Target, a bacterial reverse transcriptase-like protein or one domain of it: MTQLLIHTDGASRGNPGQAAYSFLVRKAGSIIKEDAGKLGIMTNNQAEYTALVHALEFALNTHPDADVIIHSDSELMVKQVQGEYKVKSEELKPLCFEARELISKMKGSVRLVHVRREQNKDADQLCNDALDDLR

Starting design, a 79-residue minibinder: DREYYQILYEQLKKAYYLVKNGLDEKFLYSVLDKSANVGGNERYRRLVLEIQGTDDKEKILRHIEKLMKIAKRLRDAAQ

Predicted structure:
Amino acid sequence: MTQLLIHTDGASRGNPGQAAYSFLVRKAGSIIKEDAGKLGIMTNNQAEYTALVHALEFALNTHPDADVIIHSDSELMVKQVQGEYKVKSEELKPLCFEARELISKMKGSVRLVHVRREQNKDADQLCNDALDDLR
Amino acid sequence: DREYYQILYEQLKKAYYLVKNGLDEKFLYSVLDKSANVGGNERYRRLVLEIQGTDDKEKILRHIEKLMKIAKRLRDAAQ
């Protein structure tokens, strides 16, 4: 019975501005993956969605049977992917569709959880490191 | 930045007009997407989120008016 705990973050310096994504995966209390990268110019919301897509791709490719809990500090994205809110921005529609498609391909459950920024510090630091180090 | 908040105010005013008259509502959501975290203002952020979560036109219009007031206050405070 595999459970993955994932934290994602997206950031931009300006909105739109130079952006980065990050995600971090824990399994049985141990970090098994950290990823971050620069994304070019986009809005903060686009970066948040891109981080979610990258995390879901990792989960699907490596642990397709896992139950996954994804933590994000983007309340809007969590509500949109869960279907509570409509996606009204044209730029976000394809990202939300892609996230939902990836979720639908998982054999285990996927649950998104909104957390406060203070509860997402490790992912936030990975984003900032990417933006500062040009990774 | 005083100029940024003045531009934001004018964009919100245009968005209000477009929504009120049943015109291009997509303009509103482009403005909101690019201004969601303006000045770290929590009230602004919550209003944007509430607009995103409703199809109630009257509520949307009332919230745009509140966003305009906040943008104006941020402009005036920006020295």

The binder's second helix lies against target Asn15, Pro16, Asn45, Lys88 and Glu90. Its third helix and the following loop meet target Glu75, Leu76 and the loop from Tyr85 to Lys88. All structures and outcomes here are computed, and none is measured. Each trial mutates the binder's current lead, initially the starting design, which is replaced only when a variant improves on it.

## Trial 1

Gly53, in the third helix, only grazes target Tyr85. Is binding tighter or looser after Gly53Trp?

Prediction: Much looser. The model cannot place the binder confidently. The bulky indole probably has no room where glycine sits.

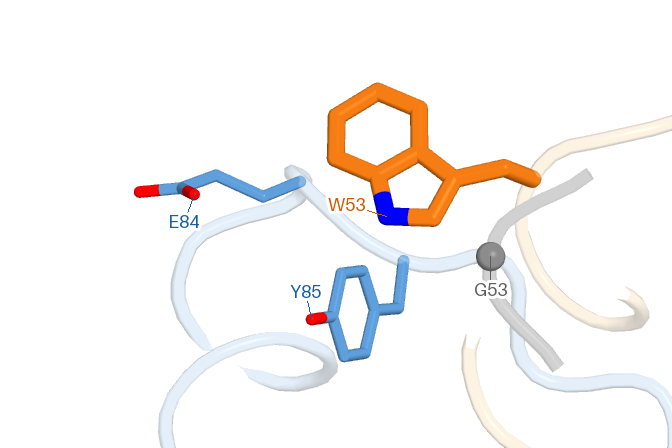
Gly53Trp beside target Glu84 and Tyr85, with the old side chain gray, the new one orange and target residues blue. These views use one predicted model apiece and draw its polar contacts as dashes; only those that persist from model to model count as bonds in the text.

## Trial 2

Tyr29, in the second helix, hydrogen-bonds to and lies against target Lys88. Leu49, in the third, rests on target Glu75, Leu76 and Tyr85. Will Tyr29Gln + Leu49Trp bind worse?

Prediction: Yes, far worse. No reliable complex emerges. Losing the tyrosine ring or crowding the leucine's site could be responsible.

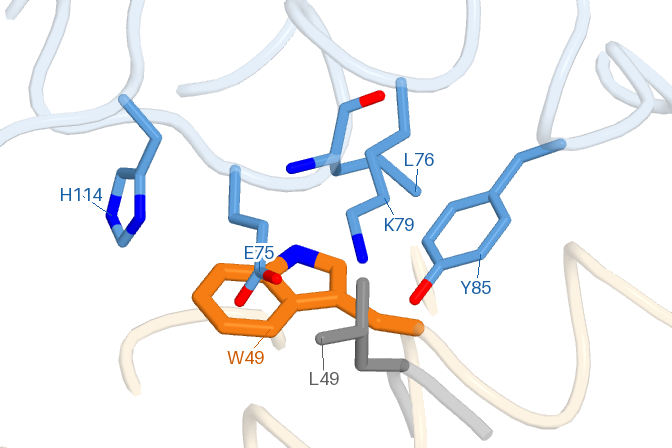
Leu49Trp with target Glu75, Leu76, Lys79, Tyr85 and His114.

## Trial 3

Thr54, in the loop after the third helix, makes a backbone hydrogen bond with target Lys88. Would you regret ordering Thr54Ile?

Prediction: Probably, as binding weakens. The binder's placement becomes uncertain. Isoleucine retains the backbone groups, so threonine's hydroxyl or smaller size may help shape the loop.

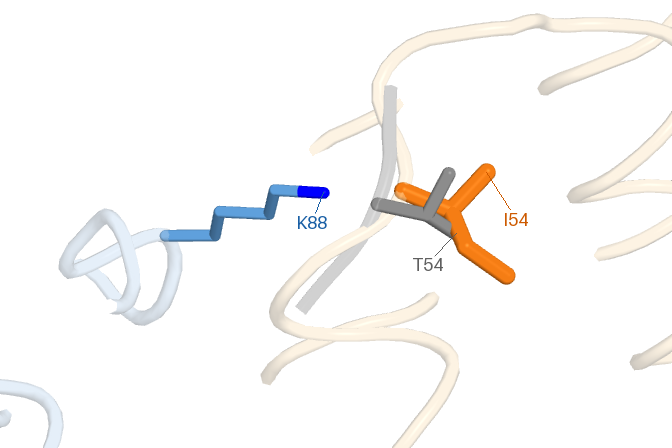
Thr54Ile beside target Lys88.

## Trial 4

In the third helix, Ile51 makes a backbone hydrogen bond with target Lys88, and Gln52 leans on target Leu76 and Tyr85. Is Ile51Arg + Gln52Leu harmful or helpful to the complex?

Prediction: Very harmful. The model finds no dependable arrangement. Arginine brings positive charge near a target lysine and leucine removes a polar group; either might hurt.

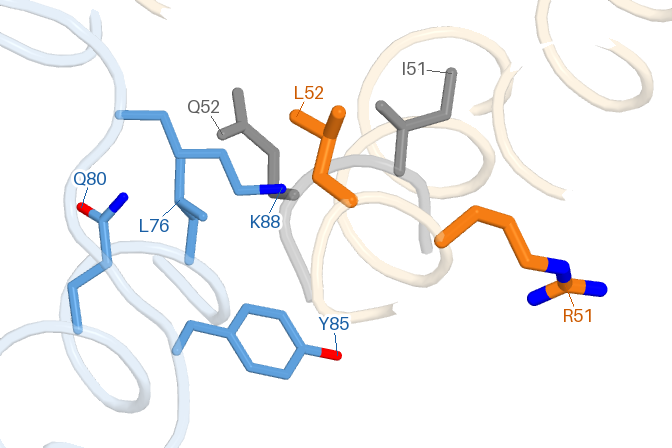
Ile51Arg + Gln52Leu laid onto the earlier design's pose, with target Leu76, Gln80, Tyr85 and Lys88.

## Trial 5

Asp33, in the second helix, hydrogen-bonds to target Asn45 and, by a backbone bond, Asn15, while sitting near the like-charged Glu91. Gln52 touches target Leu76 and Tyr85. Is Asp33Glu + Gln52His a gain, a loss or a wash?

Prediction: A gain, and this becomes the current lead. Glu33 keeps both bonds, adds one to target Thr43, and nestles against Thr43 and Leu92. His52 contacts target Leu76. Binder Lys34 loses its backbone bond with target Asn15, and binder Arg45 its salt bridge with target Glu75. Glutamate's extra reach may find new partners and ease the repulsion, though neither mutation is tested alone.

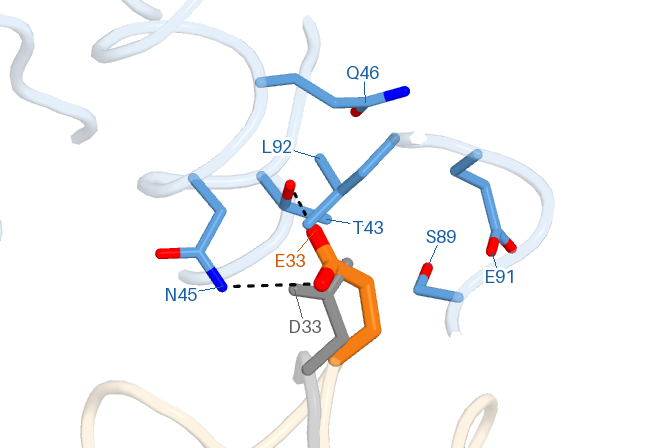
Asp33Glu among target Thr43, Asn45, Gln46, Ser89, Glu91 and Leu92.

## Trial 6

His52 rests against target Leu76. Where does His52Leu stand relative to the current lead?

Prediction: Far behind. No convincing binding mode appears. Although its neighbour is hydrophobic, this position seems to need a polar group, which glutamine and histidine both supply.

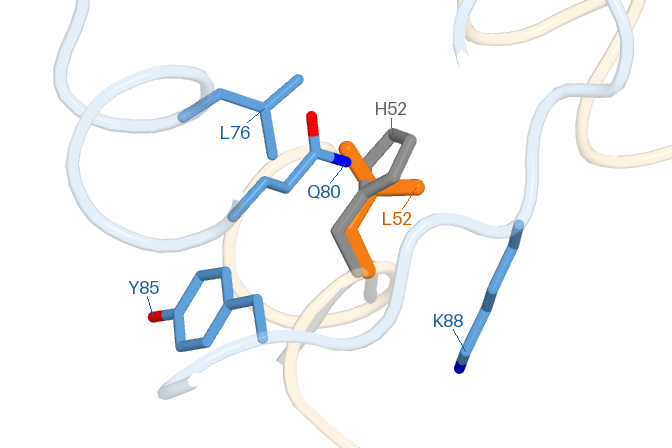
His52Leu laid onto the earlier design's pose, with target Leu76, Gln80, Tyr85 and Lys88.

## Trial 7

His52 touches target Leu76, and Asp55, in the adjoining loop, forms salt bridges with target Lys86 and Lys88. Is binding tighter or looser after His52Phe + Asp55Glu?

Prediction: Much looser. The complex is no longer modelled with confidence. Phenylalanine keeps a ring but lacks histidine's nitrogens, while the longer glutamate may misplace its charge.

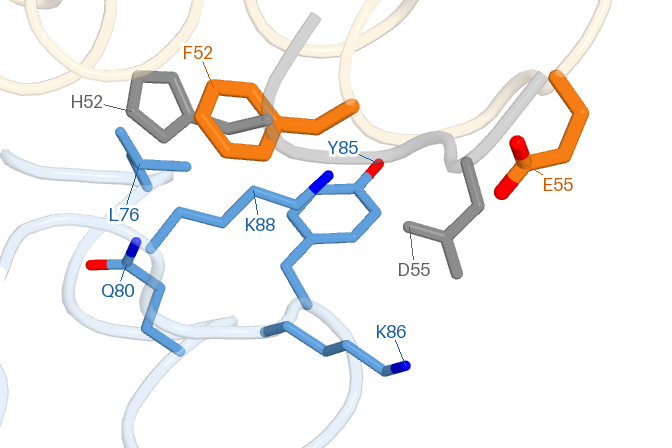
His52Phe + Asp55Glu with target Leu76, Gln80, Tyr85, Lys86 and Lys88.

## Trial 8

Arg46, in the third helix, forms a salt bridge with target Glu75, and Leu49 rests on target Glu75, Leu76 and Tyr85. Will Arg46Ala + Leu49Phe bind worse?

Prediction: Yes, worse. Phe49 keeps leucine's partners and also reaches target Lys79, but Ala46 makes no lasting contact. The added packing may not repay the lost salt bridge, or the ring may itself fit poorly.

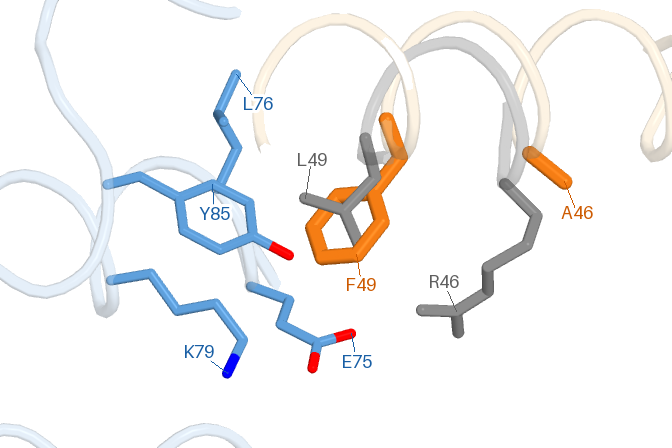
Arg46Ala + Leu49Phe with target Glu75, Leu76, Lys79 and Tyr85.

## Trial 9

In the current lead, second-helix Lys26 pairs with target Glu90, and Arg46 with target Glu75. Would you regret ordering Lys26Tyr + Arg46Gln?

Prediction: Probably, since affinity falls. Tyr26 only brushes target Lys88 and Glu90, Gln46 has no stable partner, and binder Thr54 loses its backbone bond with target Lys88. Removing two positive charges that face glutamates is the likely cost.

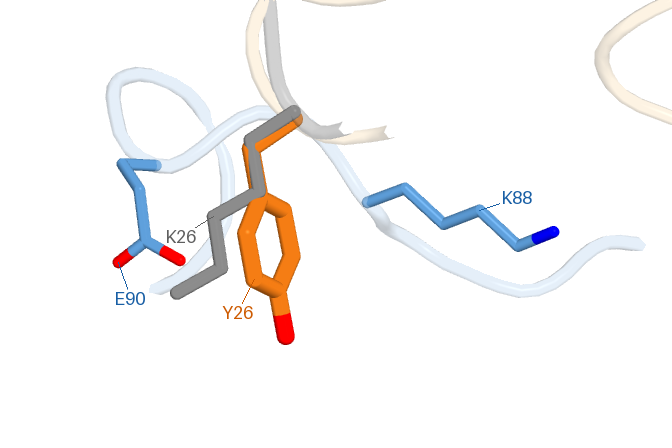
Lys26Tyr beside target Lys88 and Glu90.

## Trial 10

Leu49 sits on target Glu75, Leu76 and Tyr85, and Gly53 skims that same tyrosine. Is Leu49Val + Gly53Trp harmful or helpful?

Prediction: Very harmful. The binder has no well-defined placement. Gly53Trp alone does the same in trial 1, so this says little about valine.

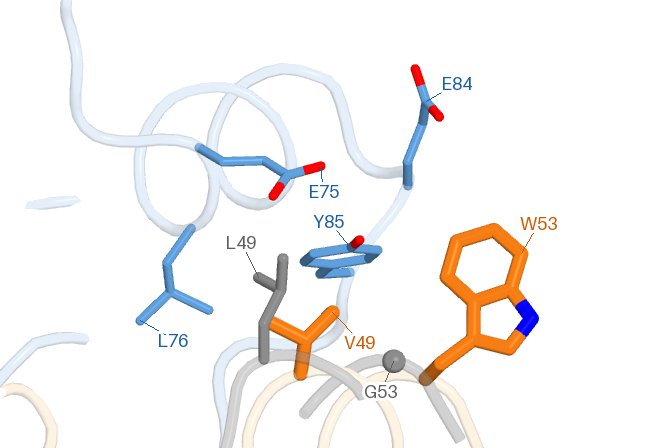
Leu49Val + Gly53Trp with target Glu75, Leu76, Glu84 and Tyr85.

## Trial 11

Tyr29 lies along target Lys88 and hydrogen-bonds to it, while Thr54 holds the same lysine by a backbone bond. Is Tyr29His + Thr54Val a gain, a loss or a wash?

Prediction: A large loss. The model settles on no trustworthy complex. Histidine is shorter than tyrosine and valine lacks threonine's hydroxyl, so both holds on the lysine may suffer.

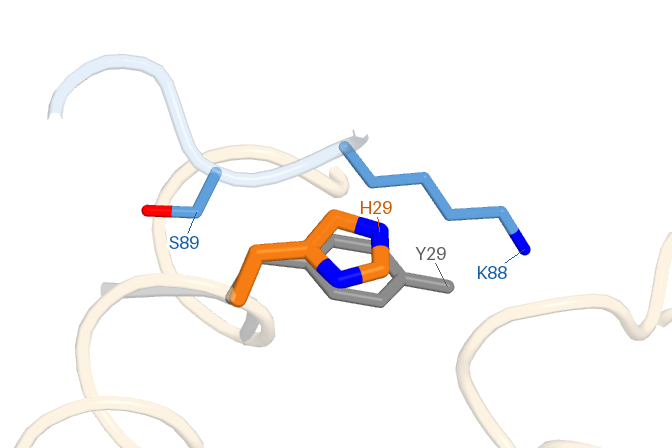
Tyr29His laid onto the earlier design's pose, beside target Lys88 and Ser89.

## Trial 12

Asn37, in the loop after the second helix, has no regular target partner, and Gly53 grazes target Tyr85. Where does Asn37Glu + Gly53Ala stand against the current lead?

Prediction: Far behind. Ala53 presses on target Tyr85, and Glu37 just reaches target Asn44. These contacts do not explain the drop. Even a methyl group may crowd the tyrosine, but the new charge could also contribute.

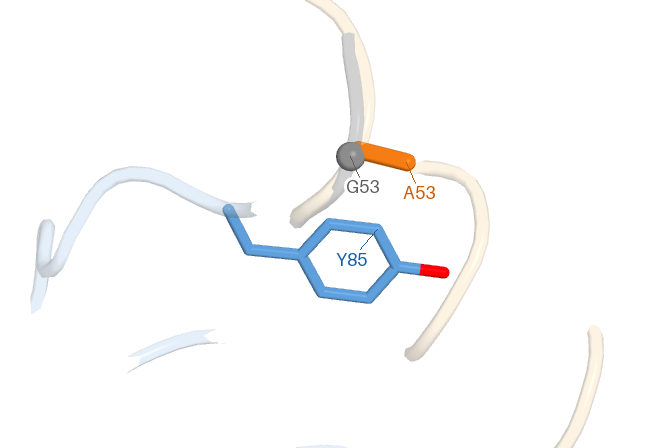
Gly53Ala beside target Tyr85.

## Trial 13

Tyr29 packs and hydrogen-bonds with target Lys88, while Gly53 lightly touches target Tyr85. Is binding tighter or looser after Tyr29Phe + Gly53Met?

Prediction: Much looser. The binder's position is unresolved. Phenylalanine lacks the hydroxyl, but methionine at 53 may crowd the site, so the hydroxyl's worth remains unclear.

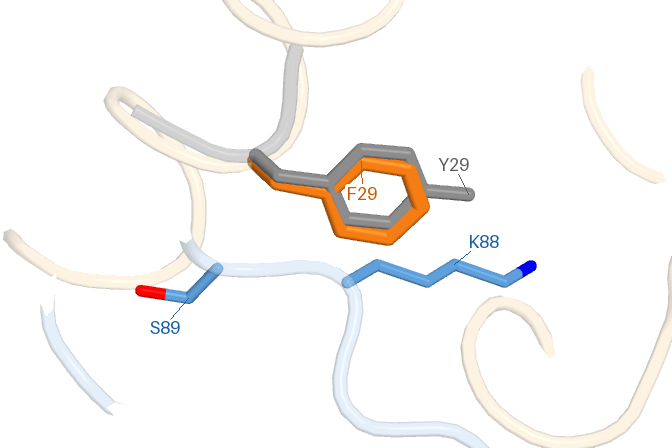
Tyr29Phe beside target Lys88 and Ser89.

## Trial 14

Ala36, in the loop after the second helix, makes only slight contact with target Asn15. Will Ala36Asp bind worse?

Prediction: No, better, and it becomes the current lead. Asp36 hydrogen-bonds to target Asn15 and Asn45. Asparagine amides are good donors to a carboxylate, so the gain probably comes from bonds that alanine's methyl cannot make.

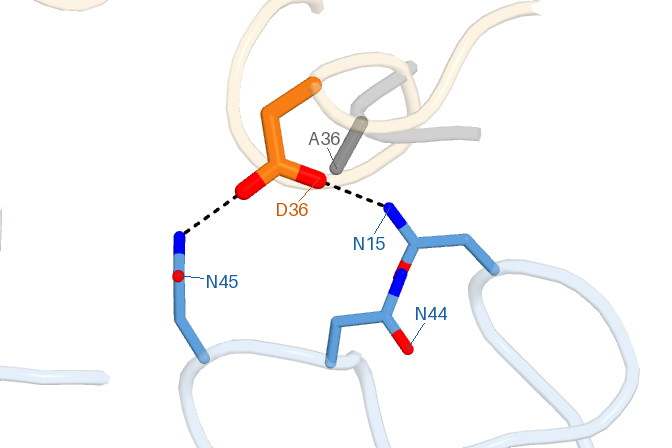
Ala36Asp with target Asn15, Asn44 and Asn45.

## Trial 15

Tyr29 still offers target Lys88 both packing and a hydrogen bond. Would you regret ordering Tyr29Asp?

Prediction: Probably, because binding weakens sharply. Asp29 scarcely reaches the lysine. Opposite charge apparently cannot make up for the ring's length and surface.

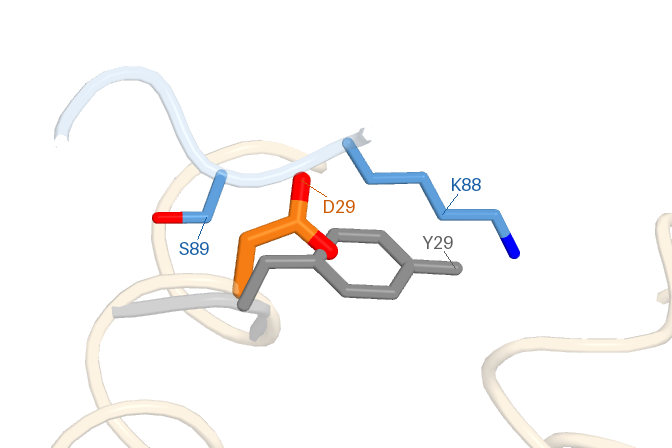
Tyr29Asp beside target Lys88 and Ser89.

## Trial 16

Tyr29 packs and hydrogen-bonds with target Lys88, and Asp55 bridges target Lys86 and Lys88. Is Tyr29Met + Asp55Asn harmful or helpful?

Prediction: Harmful. Met29 keeps the packing without the hydrogen bond, and Asn55 only brushes the lysines. Binder Glu25 gains a salt bridge with target Lys88, seemingly too little compensation. Methionine's long nonpolar chain may explain why the loss is milder than with aspartate.

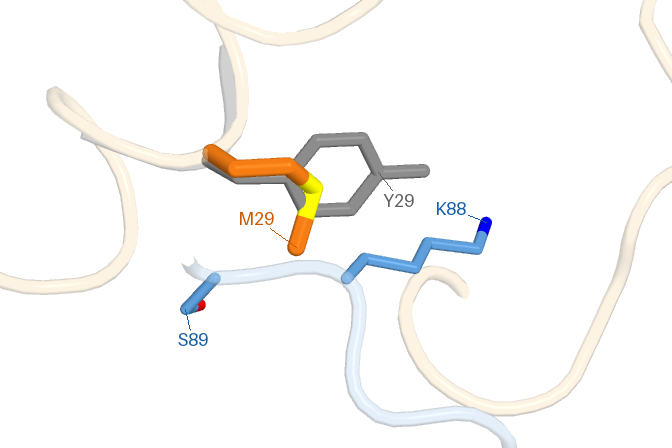
Tyr29Met beside target Lys88 and Ser89.

## Trial 17

Tyr29 has its ring against target Lys88, along with a hydrogen bond. Is Tyr29Asn a gain, a loss or a wash?

Prediction: A large loss. Asn29 still touches the lysine and hydrogen-bonds to its backbone, so the contacts alone do not explain the drop. A small amide probably covers the lysine less well than a broad ring.

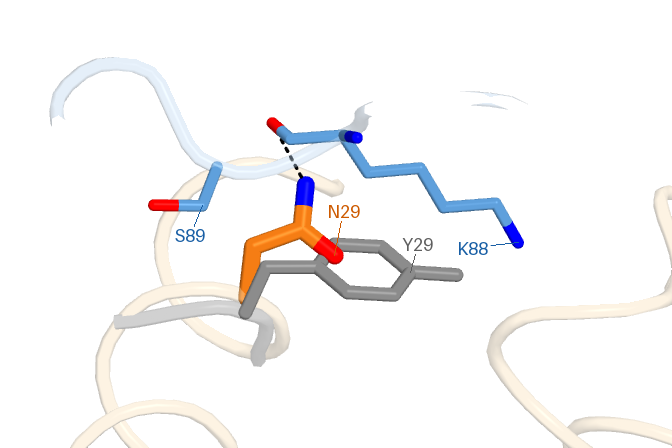
Tyr29Asn beside target Lys88 and Ser89.

## Trial 18

In the current lead, His52 touches both target Leu76 and Tyr85. Where does His52Val stand in comparison?

Prediction: Far behind. Val52 keeps target Leu76 but loses Tyr85, and it gains a backbone bond with target Lys88 as binder Ile51 loses one. Another nonpolar replacement fares badly here, and valine's branching may also distort the helix.

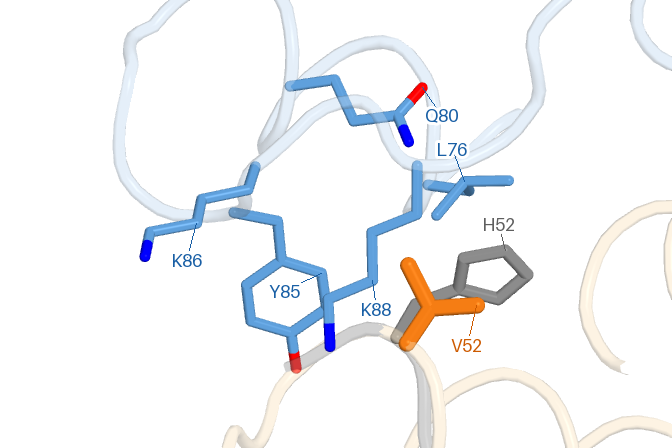
His52Val with target Leu76, Gln80, Tyr85, Lys86 and Lys88.

## Trial 19

Leu23, in the loop before the second helix, has no persistent target contact. Lys34, in that helix, rests on target Pro16. Is binding tighter or looser after Leu23Gly + Lys34Arg?

Prediction: Tighter, making this the current lead. Arg34 stays on target Pro16 and adds a salt bridge with Glu91, while binder Lys26 now packs against target Glu90. Gly23 remains out of contact. The salt bridge is a plausible cause, but glycine could also help by relaxing the loop.

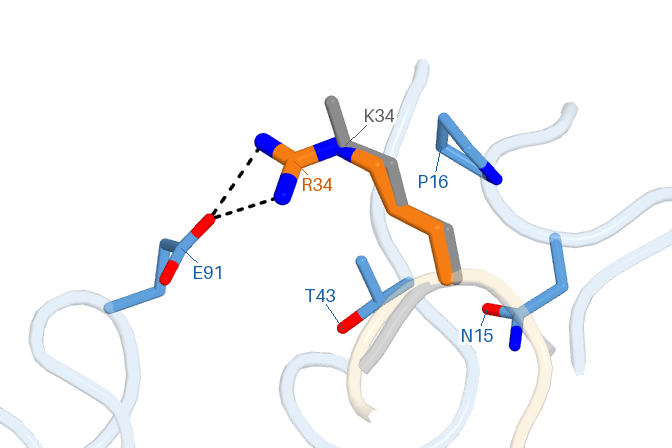
Lys34Arg with target Asn15, Pro16, Thr43 and Glu91.

## The resulting design

The best design overall carries Leu23Gly + Asp33Glu + Lys34Arg + Ala36Asp + Gln52His. It is predicted to bind far better than the start, with a confidently modelled interface.

Its sequence: DREYYQILYEQLKKAYYLVKNGGDEKFLYSVLERSDNVGGNERYRRLVLEIHGTDDKEKILRHIEKLMKIAKRLRDAAQ

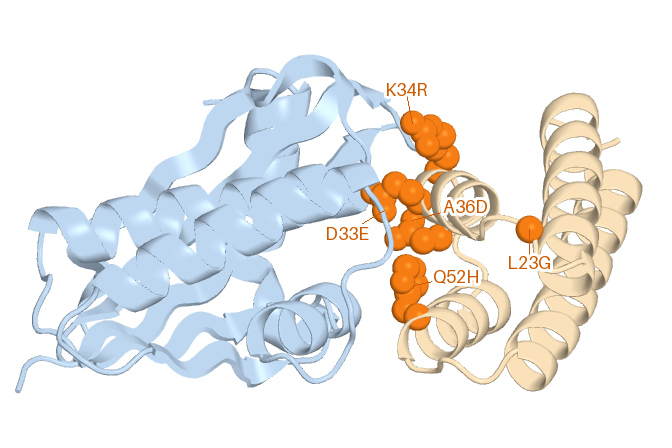
The whole final complex, with the target pale blue, the binder pale orange and side chains that differ from the start as orange spheres.

## What this target wants

The predictions favor a binder that surrounds target Lys88. That means tyrosine at binder position 29, backbone hydrogen bonds from Ile51 and Thr54, and aspartate at 55, which also pairs with target Lys86. Every variant replacing Tyr29 loses ground, and short polar residues there are very costly on their own. Nonpolar replacements for Thr54 are also disfavored.

Against target Leu76 and Tyr85, the predictions favor leucine at binder position 49, a polar residue such as histidine or glutamine at 52, and glycine at 53. Avoid nonpolar side chains at 52 and added bulk at 53. The evidence for Leu49 is weaker, since it is never changed alone.

The polar patch of target Asn15, Thr43 and Asn45 appears to suit carboxylates that can reach it: glutamate at binder position 33 and aspartate at 36, the latter being the only predicted gain traced to a single mutation. The target's glutamates appear to suit positive partners, with binder Arg46 at Glu75, Lys26 at Glu90 and Arg34 at Glu91, although those positions are tested only in paired mutations.